# Substitutions in an antibody Fv against a Sinorhizobium OmpR/PhoB-type domain

The target was an OmpR/PhoB-type domain-containing protein from Sinorhizobium, possibly just one domain of it: MRGCLTPAEIRVFDKLLASGPEGIAKVDLSIHLFGDLGTAESKMNRTAKLVSRIRQKLDRYGYHIQRNPPLKHGVYRLIPEAA

The starting binder was an antibody Fv, made of a heavy (VH) and a light (VL) variable domain: VH: QVQLQESGPGLVAPSQSLSITCTVSGFSDTVYTINWVRQPPGKGLEWLGMISFAEITLYNSALKSRLSISKDNSKSQVFLKMNSLHTDDTARYYCARELGGAFKYWGQGTTVTVSS VL: DIVLTQSPASLSASVGETVTITCRASGNIEDYLAWYQQKQGKSPQLLVYYASSLADGVPSRFSGSGSGTQYSLKINSLQPDDFGSYYCQHDYNTYTFGGGTKLEIK

Predicted structure:
Amino acid sequence: MRGCLTPAEIRVFDKLLASGPEGIAKVDLSIHLFGDLGTAESKMNRTAKLVSRIRQKLDRYGYHIQRNPPLKHGVYRLIPEAA
Amino acid sequence: QVQLQESGPGLVAPSQSLSITCTVSGFSDTVYTINWVRQPPGKGLEWLGMISFAEITLYNSALKSRLSISKDNSKSQVFLKMNSLHTDDTARYYCARELGGAFKYWGQGTTVTVSS
Amino acid sequence: DIVLTQSPASLSASVGETVTITCRASGNIEDYLAWYQQKQGKSPQLLVYYASSLADGVPSRFSGSGSGTQYSLKINSLQPDDFGSYYCQHDYNTYTFGGGTKLEIK
């Protein structure tokens, strides 16, 4: 599974995994990934691009990223798929 | 204050193994990736590998048969092991933490000389 | 693996000149490219990440540009403190450094 992820995608997967069932707000994920490198807007845009790429790869590995879970707008969380 | 510090053996004989420790401090966030980079004297930078929070490892494909990266979270340490050393493995070895896909935080590096 | 080719390998220039260093990737790296400066005896220092974003504290006379397979680092109004080695690096599928460019001040 992890052998097809790029380093940037592994960083997203790591943080989503560490965030557990609560997930993480997009803005907080962007701060984790980029810290003080860049503007808030550029970090958010790069974050969305990375999440989009990982979503396409994770389906074949038994995971998906849920966006905006019920009552949690602007949140991502990692969902293991049933076998 | 973020700090990374490498500790290694200095001098190692050919055909033996190299072990280097990177001690990480000053990070408030435990979810980080540590990378290993080396630089032979007078030469360029060469990425060796990384270990992530989830303990995912990636290695330089030319070296992966000789490399092992592991960590001990209780001591905030990351370990590099390289087997079957050659004199060409003489280099300064750095650990670095990436931010945004780039290596923002670097240790000072430790020099390893492979010589009989 | 995607290979980075830096050019030139070495460069001499005078204070006040503008210089450009290039980095060519063997495949599309989608702006996942960083630039580093390394002064002799020191650890590398990040200048640019994601092709064109300047790291905090880096003077505005440095700029990165490019896309796809062609990337450049430009240094306007070269200062004495700018000499040293420069490296590009991608993290698209693995991490790879370019071969480096040594910048010498005349």

Residues are numbered sequentially along each chain, not by an antibody scheme. All structures and changes in binding described here were predicted by computation, and none was observed in an experiment.

The site was largely helical. One stretch of the target, from P7 to A18, mixed nonpolar side chains with the charged R11, D14 and K15. In the starting design, CDR-H2 lay against target I10, F13 and A18 and hydrogen-bonded to D14, while VH E98, VL D91 and VL Y95 converged on target R11. CDR-H3 met a second stretch, target L33 to L37, where a helix ran into a loop. VL also reached a basic patch containing target R46 and R53.

1. The first mutant combined VH M50Y and VH A54L in CDR-H2. M50 had rested against target I10, and the backbone of A54 had hydrogen-bonded to target D14. Predicted affinity was lower than for the starting design, which was kept. The mutant could not be placed reliably on the target, so its contacts were unknown. Tyrosine may have fitted poorly beside I10, but the effects of the two substitutions could not be separated.

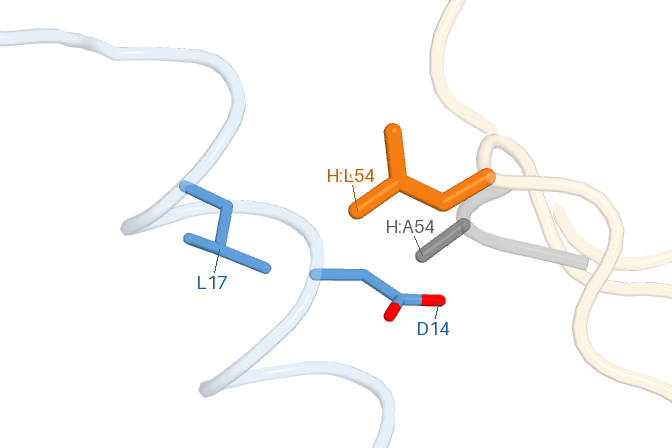
VH A54L beside target D14 and L17, with the old side chain in gray, the new one in orange and target residues in blue. Here and below, any dashes link polar atoms that lie close in one sampled model; some don't hold up in repeat predictions, and the text doesn't count them.

2. VH V31I in CDR-H1 was paired with VH L99F in CDR-H3. V31 had touched target D14, K15 and H32, and L99 had lain along target F34, G35 and L37. Computed binding stayed about level, and neither substitution was kept. I31 touched target K15, A18 and H32, while F99 had the same partners as the leucine. Salt bridges appeared from VH D29 to target K15 and from VL D31 to target R46, but VH F53 lost its packing against D14. The contacts seem to have been rearranged without net benefit.

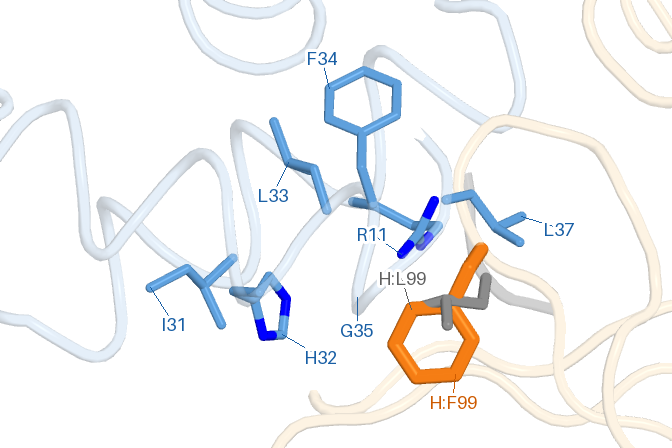
VH L99F with target R11 and the target segment around L33, F34, G35 and L37.

3. VL Y32A removed a CDR-L1 ring that had only grazed target L50 and R53. Predicted affinity was essentially unchanged, and the tyrosine stayed. The alanine made no lasting contact with the target, which suggests that the ring had contributed little in the starting design.

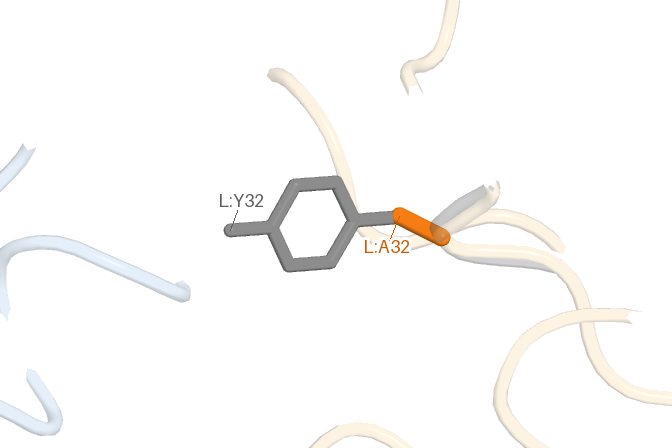
VL Y32A, with the old binder laid onto the new pose and no target residue near enough to draw.

4. VH G101N added a polar side chain in CDR-H3, where glycine had been in faint contact with target R11. The substitution was expected to leave affinity much as it was, and it was not adopted. The asparagine found no steady partner. Target R11 gained a hydrogen bond from the VH G100 backbone and lost its salt bridge with VL D91, changes that may have offset each other.

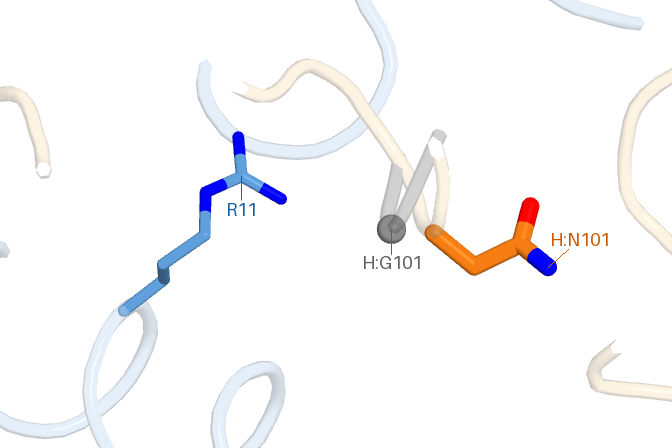
VH G101N next to target R11.

5. VH K104V replaced a CDR-H3 lysine that had formed a salt bridge with target D36. Computed binding hardly moved, so the starting design remained the best design so far. The valine did not engage the target. Salt bridges open to water often yield little, because both charges are well hydrated when apart, and that may have applied here.

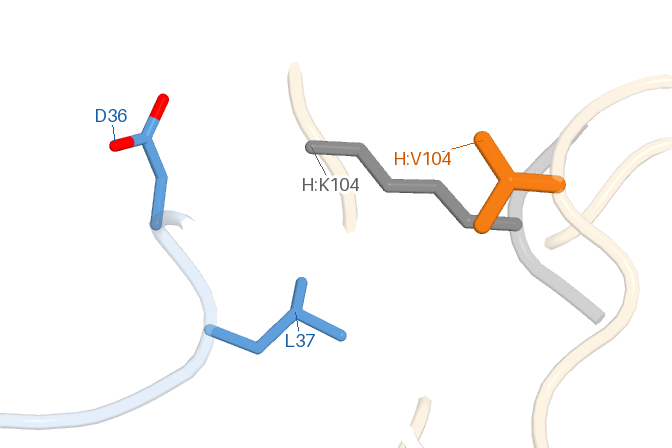
VH K104V with target D36 and L37.

6. VH M50V changed only the methionine that had rested on target I10. Predicted affinity was lower, and M50 was retained. No dependable bound structure emerged. Valine is shorter and branches close to the backbone, so it probably could not reproduce the fit of a long, flexible methionine against I10.

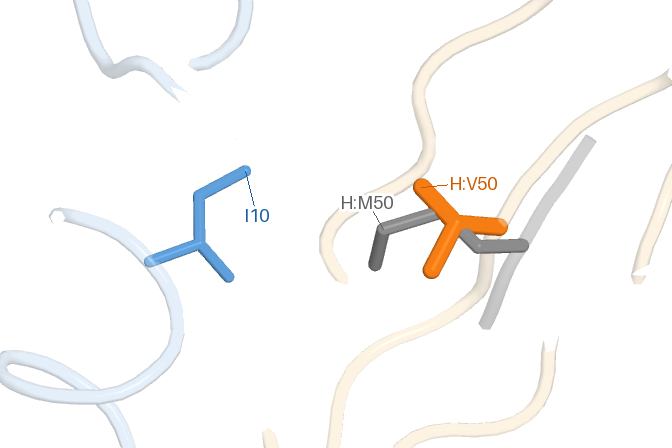
VH M50V beside target I10.

7. VH F53K put a positive charge in CDR-H2. The phenylalanine had covered target D14 and A18, and its backbone had hydrogen-bonded to D14. Computed binding went down sharply, and the mutant was discarded. Its position on the target was too uncertain to assign contacts. Any attraction between lysine and D14 apparently fell well short of replacing the broad, nonpolar face of the ring.

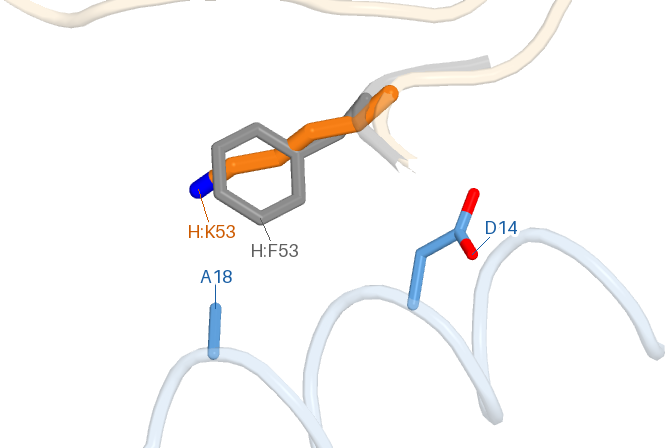
VH F53K with target D14 and A18.

8. VH V31F introduced an aromatic ring where valine had sat among target D14, K15 and H32. This substitution was expected to reduce affinity and was dropped. The modelled complex was unreliable, but one plausible reading is that the space between these target residues suited a small side chain and could not comfortably hold a ring.

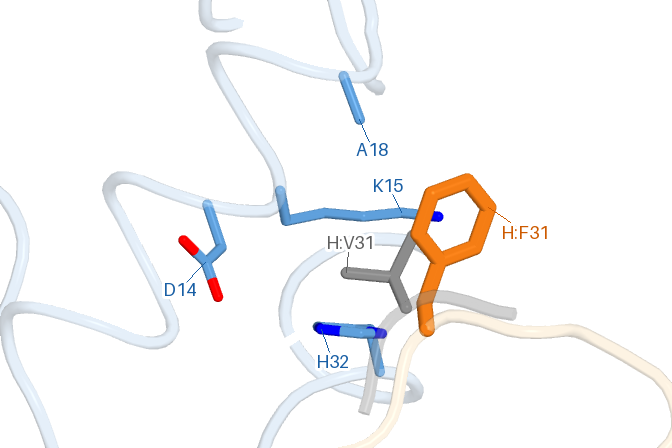
VH V31F among target D14, K15, A18 and H32.

9. VH F53V exchanged the ring over target D14 and A18 for a small, branched, nonpolar side chain. Predicted affinity was much lower, so F53 stayed. Again there was no trustworthy structure to inspect. Taken with the lysine mutant, the result suggests that nonpolar character alone was insufficient and that the ring's reach and flat shape mattered.

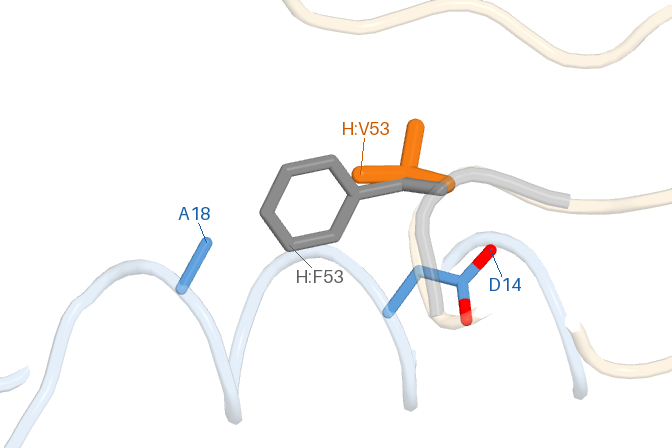
VH F53V with target D14 and A18.

10. VH A54Y enlarged the neighbouring residue, which had met target D14 through a backbone hydrogen bond. Computed binding was about the same, and alanine was retained. The tyrosine preserved that bond and lay against target D14, L17 and A18, while VH D29 gained a salt bridge to target K15 and the VH V31 backbone bonded to target H32. However, VH F53 lost its packing against D14 and A18. The two rings appear to have competed for one surface.

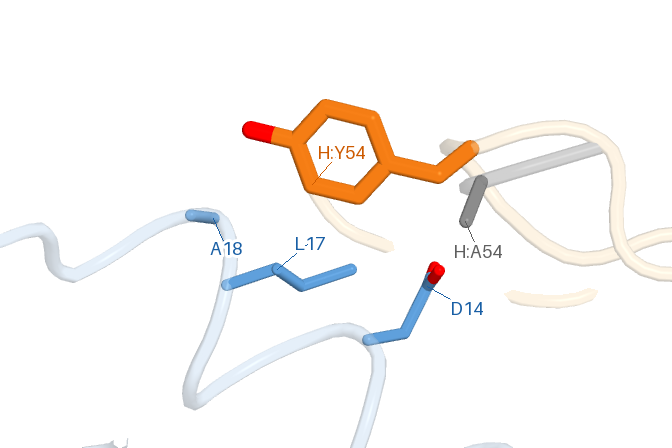
VH A54Y beside target D14, L17 and A18.

11. VH L58I moved the branch point of a CDR-H2 side chain that had nestled against target P7 and I10. Computed binding went down, and the leucine was kept. The new contacts could not be established. Since the two residues have the same size and similar hydrophobicity, shape or backbone preference was the likelier cause.

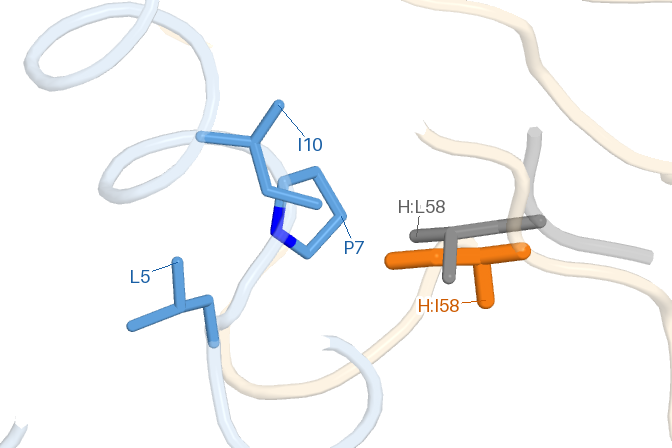
VH L58I with target L5, P7 and I10.

12. VH F53D placed an acid where the ring had covered target D14 and A18. Predicted affinity was lower, and the starting design remained the best design so far. No bound arrangement could be assigned with confidence. Repulsion from D14 was possible, but lysine and valine had fared worse still, so the explanation that fits all three is loss of the aromatic ring.

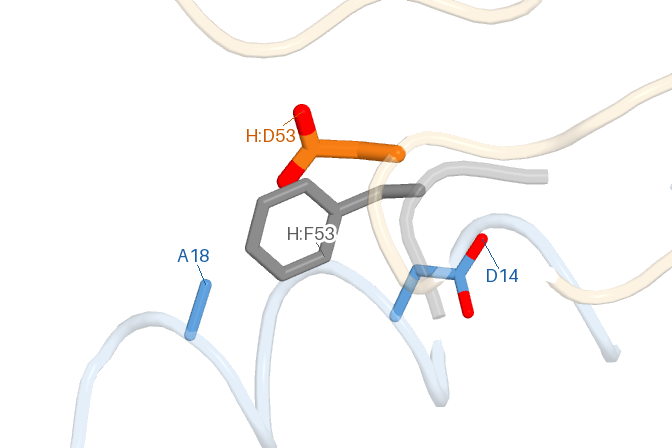
VH F53D with target D14 and A18.

13. VL Y95W altered a CDR-L3 residue that had both leaned on target P7 and hydrogen-bonded to target R11. The exchange was expected to reduce affinity and was not carried forward. The placement of this mutant was also uncertain. Tryptophan is bulkier and lacks the hydroxyl that can accept a hydrogen bond from arginine, and either difference could have mattered.

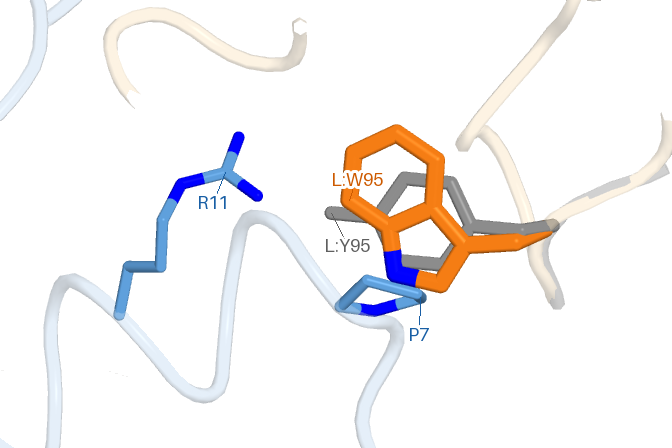
VL Y95W next to target P7 and R11.

14. VH G100A added a methyl group in CDR-H3, where the glycine had made a backbone-to-backbone hydrogen bond with target L33. Predicted affinity was much higher, and this mutant became the best design so far. The alanine only brushed target R11 and L33, and the hydrogen bond was no longer present. Elsewhere, VL Y32 settled against target A8, and VL D56 no longer sat near the like charge of target D36. Alanine's own contacts hardly explained so large a change. It allows fewer backbone conformations than glycine, so it may have steadied the loop and helped the whole Fv seat itself.

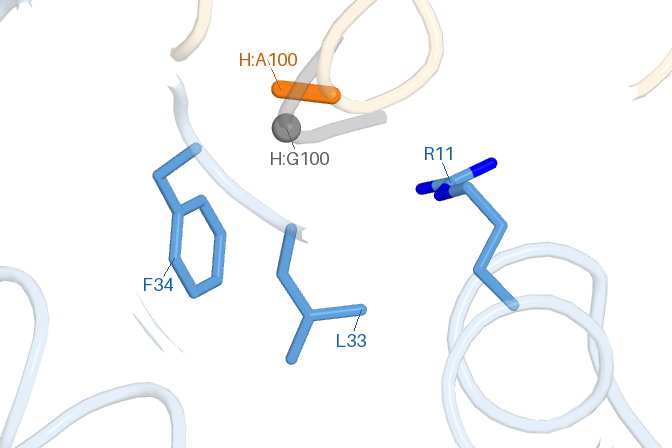
VH G100A with target R11, L33 and F34.

15. VH V31I was made alone in the design carrying VH A100. The valine had touched target D14, K15 and H32. Computed binding went down, so V31 stayed. The isoleucine gave up those partners and touched only target A18, suggesting that even one extra carbon could displace the side chain. The same substitution had been tolerated alongside VH L99F in the starting design, so its effect seemed to depend on its surroundings.

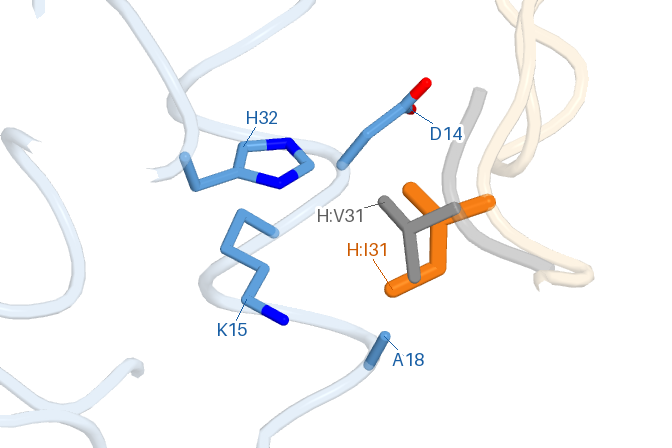
VH V31I among target D14, K15, A18 and H32.

16. VH I34E introduced an acid at a CDR-H1 position that had made no regular contact with the target. It was expected to enhance affinity, and it joined VH G100A in the best design so far. The glutamate made no steady target contact either, although VL Y50 gained one with target K43. These contacts did not explain the result. This position usually points into the core of a VH domain, so a charge there would merit a check on folding.

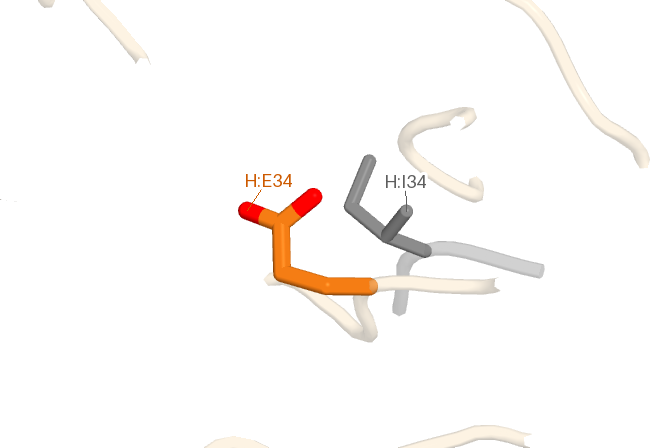
VH I34E, with no target residue close enough to be shown.

17. VL Y50R replaced a CDR-L2 tyrosine that had lain against target F34, K43 and R46 and hydrogen-bonded to R46. Predicted affinity was about equal to that of the best design so far, and the substitution was left out. The arginine kept only the F34 contact, and VL D31 lost a salt bridge with target R46. In return, VL E30 paired with target K49, VL S53 met target L37, and VH E98 packed against target R11. The gains and losses presumably balanced.

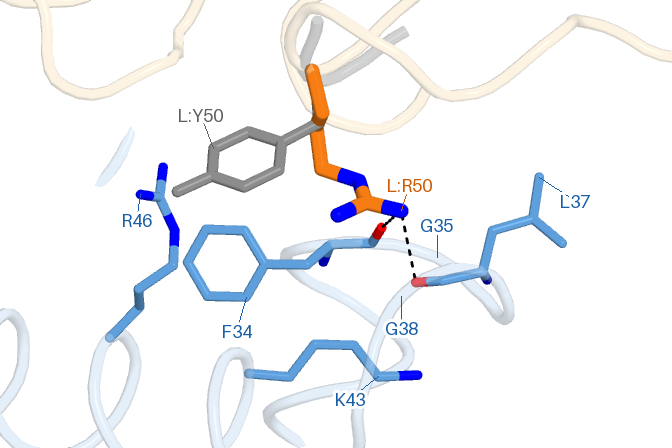
VL Y50R with target F34, L37, K43 and R46.

18. VL Y50N was combined with VL N93D in CDR-L3. Y50 had contacted target F34, K43 and R46, while N93 had just reached target P7. Computed binding went up, and both substitutions were kept. N50 touched target F34 and hydrogen-bonded to its backbone, and D93 lay lightly against target T6 and P7. Contacts elsewhere shifted as they had with arginine, so those shifts alone were unlikely to explain the gain. The new hydrogen bond may have helped, as may a more negative VL facing a basic target surface, but neither substitution was tested alone.

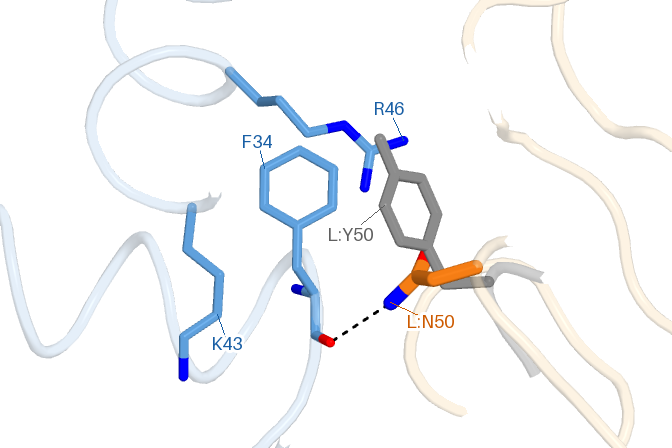
VL Y50N beside target F34, K43 and R46.

The best design overall carried VH I34E, VH G100A, VL Y50N and VL N93D. Its predicted affinity was much higher than that of the starting design, and its interface was modelled with confidence.

Its sequence was: VH: QVQLQESGPGLVAPSQSLSITCTVSGFSDTVYTENWVRQPPGKGLEWLGMISFAEITLYNSALKSRLSISKDNSKSQVFLKMNSLHTDDTARYYCARELAGAFKYWGQGTTVTVSS VL: DIVLTQSPASLSASVGETVTITCRASGNIEDYLAWYQQKQGKSPQLLVYNASSLADGVPSRFSGSGSGTQYSLKINSLQPDDFGSYYCQHDYDTYTFGGGTKLEIK

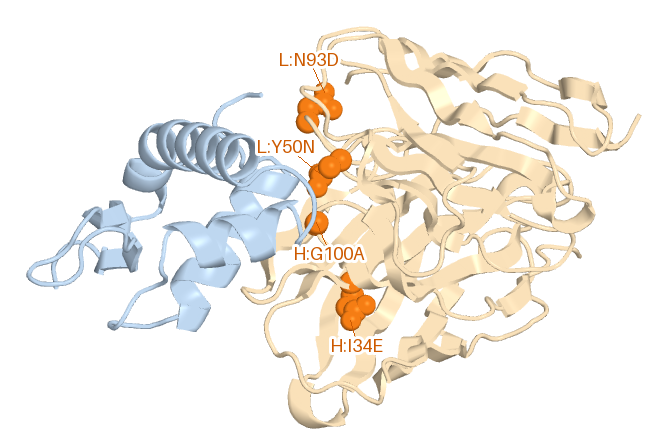
The whole final complex, with the target in pale blue, the binder in pale orange and the side chains that differ from the start as orange spheres.

Against this target, the predictions favored closely fitted nonpolar side chains along the helix from P7 to A18. VH F53 was the most sensitive position tested, calling for an aromatic ring over target D14, L17 and A18. VH M50 and L58 suited the surface around target I10, and a small valine suited VH position 31. Polar contacts completed this patch: VH S52 and the CDR-H2 backbone held target D14, while the acids VH E98 and VL D91, together with VL Y95, held target R11.

Around target F34, the predictions favored alanine over glycine at VH position 100, the largest single gain. In the final model, VH A100, VL Y32 and VL N50 all touched F34, and the acidic VL E30 paired with target K49 and R53. VL N50 and D93 were supported only as a pair, and VH E34 was favored without a clear structural reason.

The predictions argued against trading the VH F53 ring for a small or charged side chain, placing β-branched residues at VH positions 50 or 58, and enlarging VH V31 or VL Y95. Extra aromatic bulk at VH position 54 brought no computed benefit, probably because the surface it reached was already covered.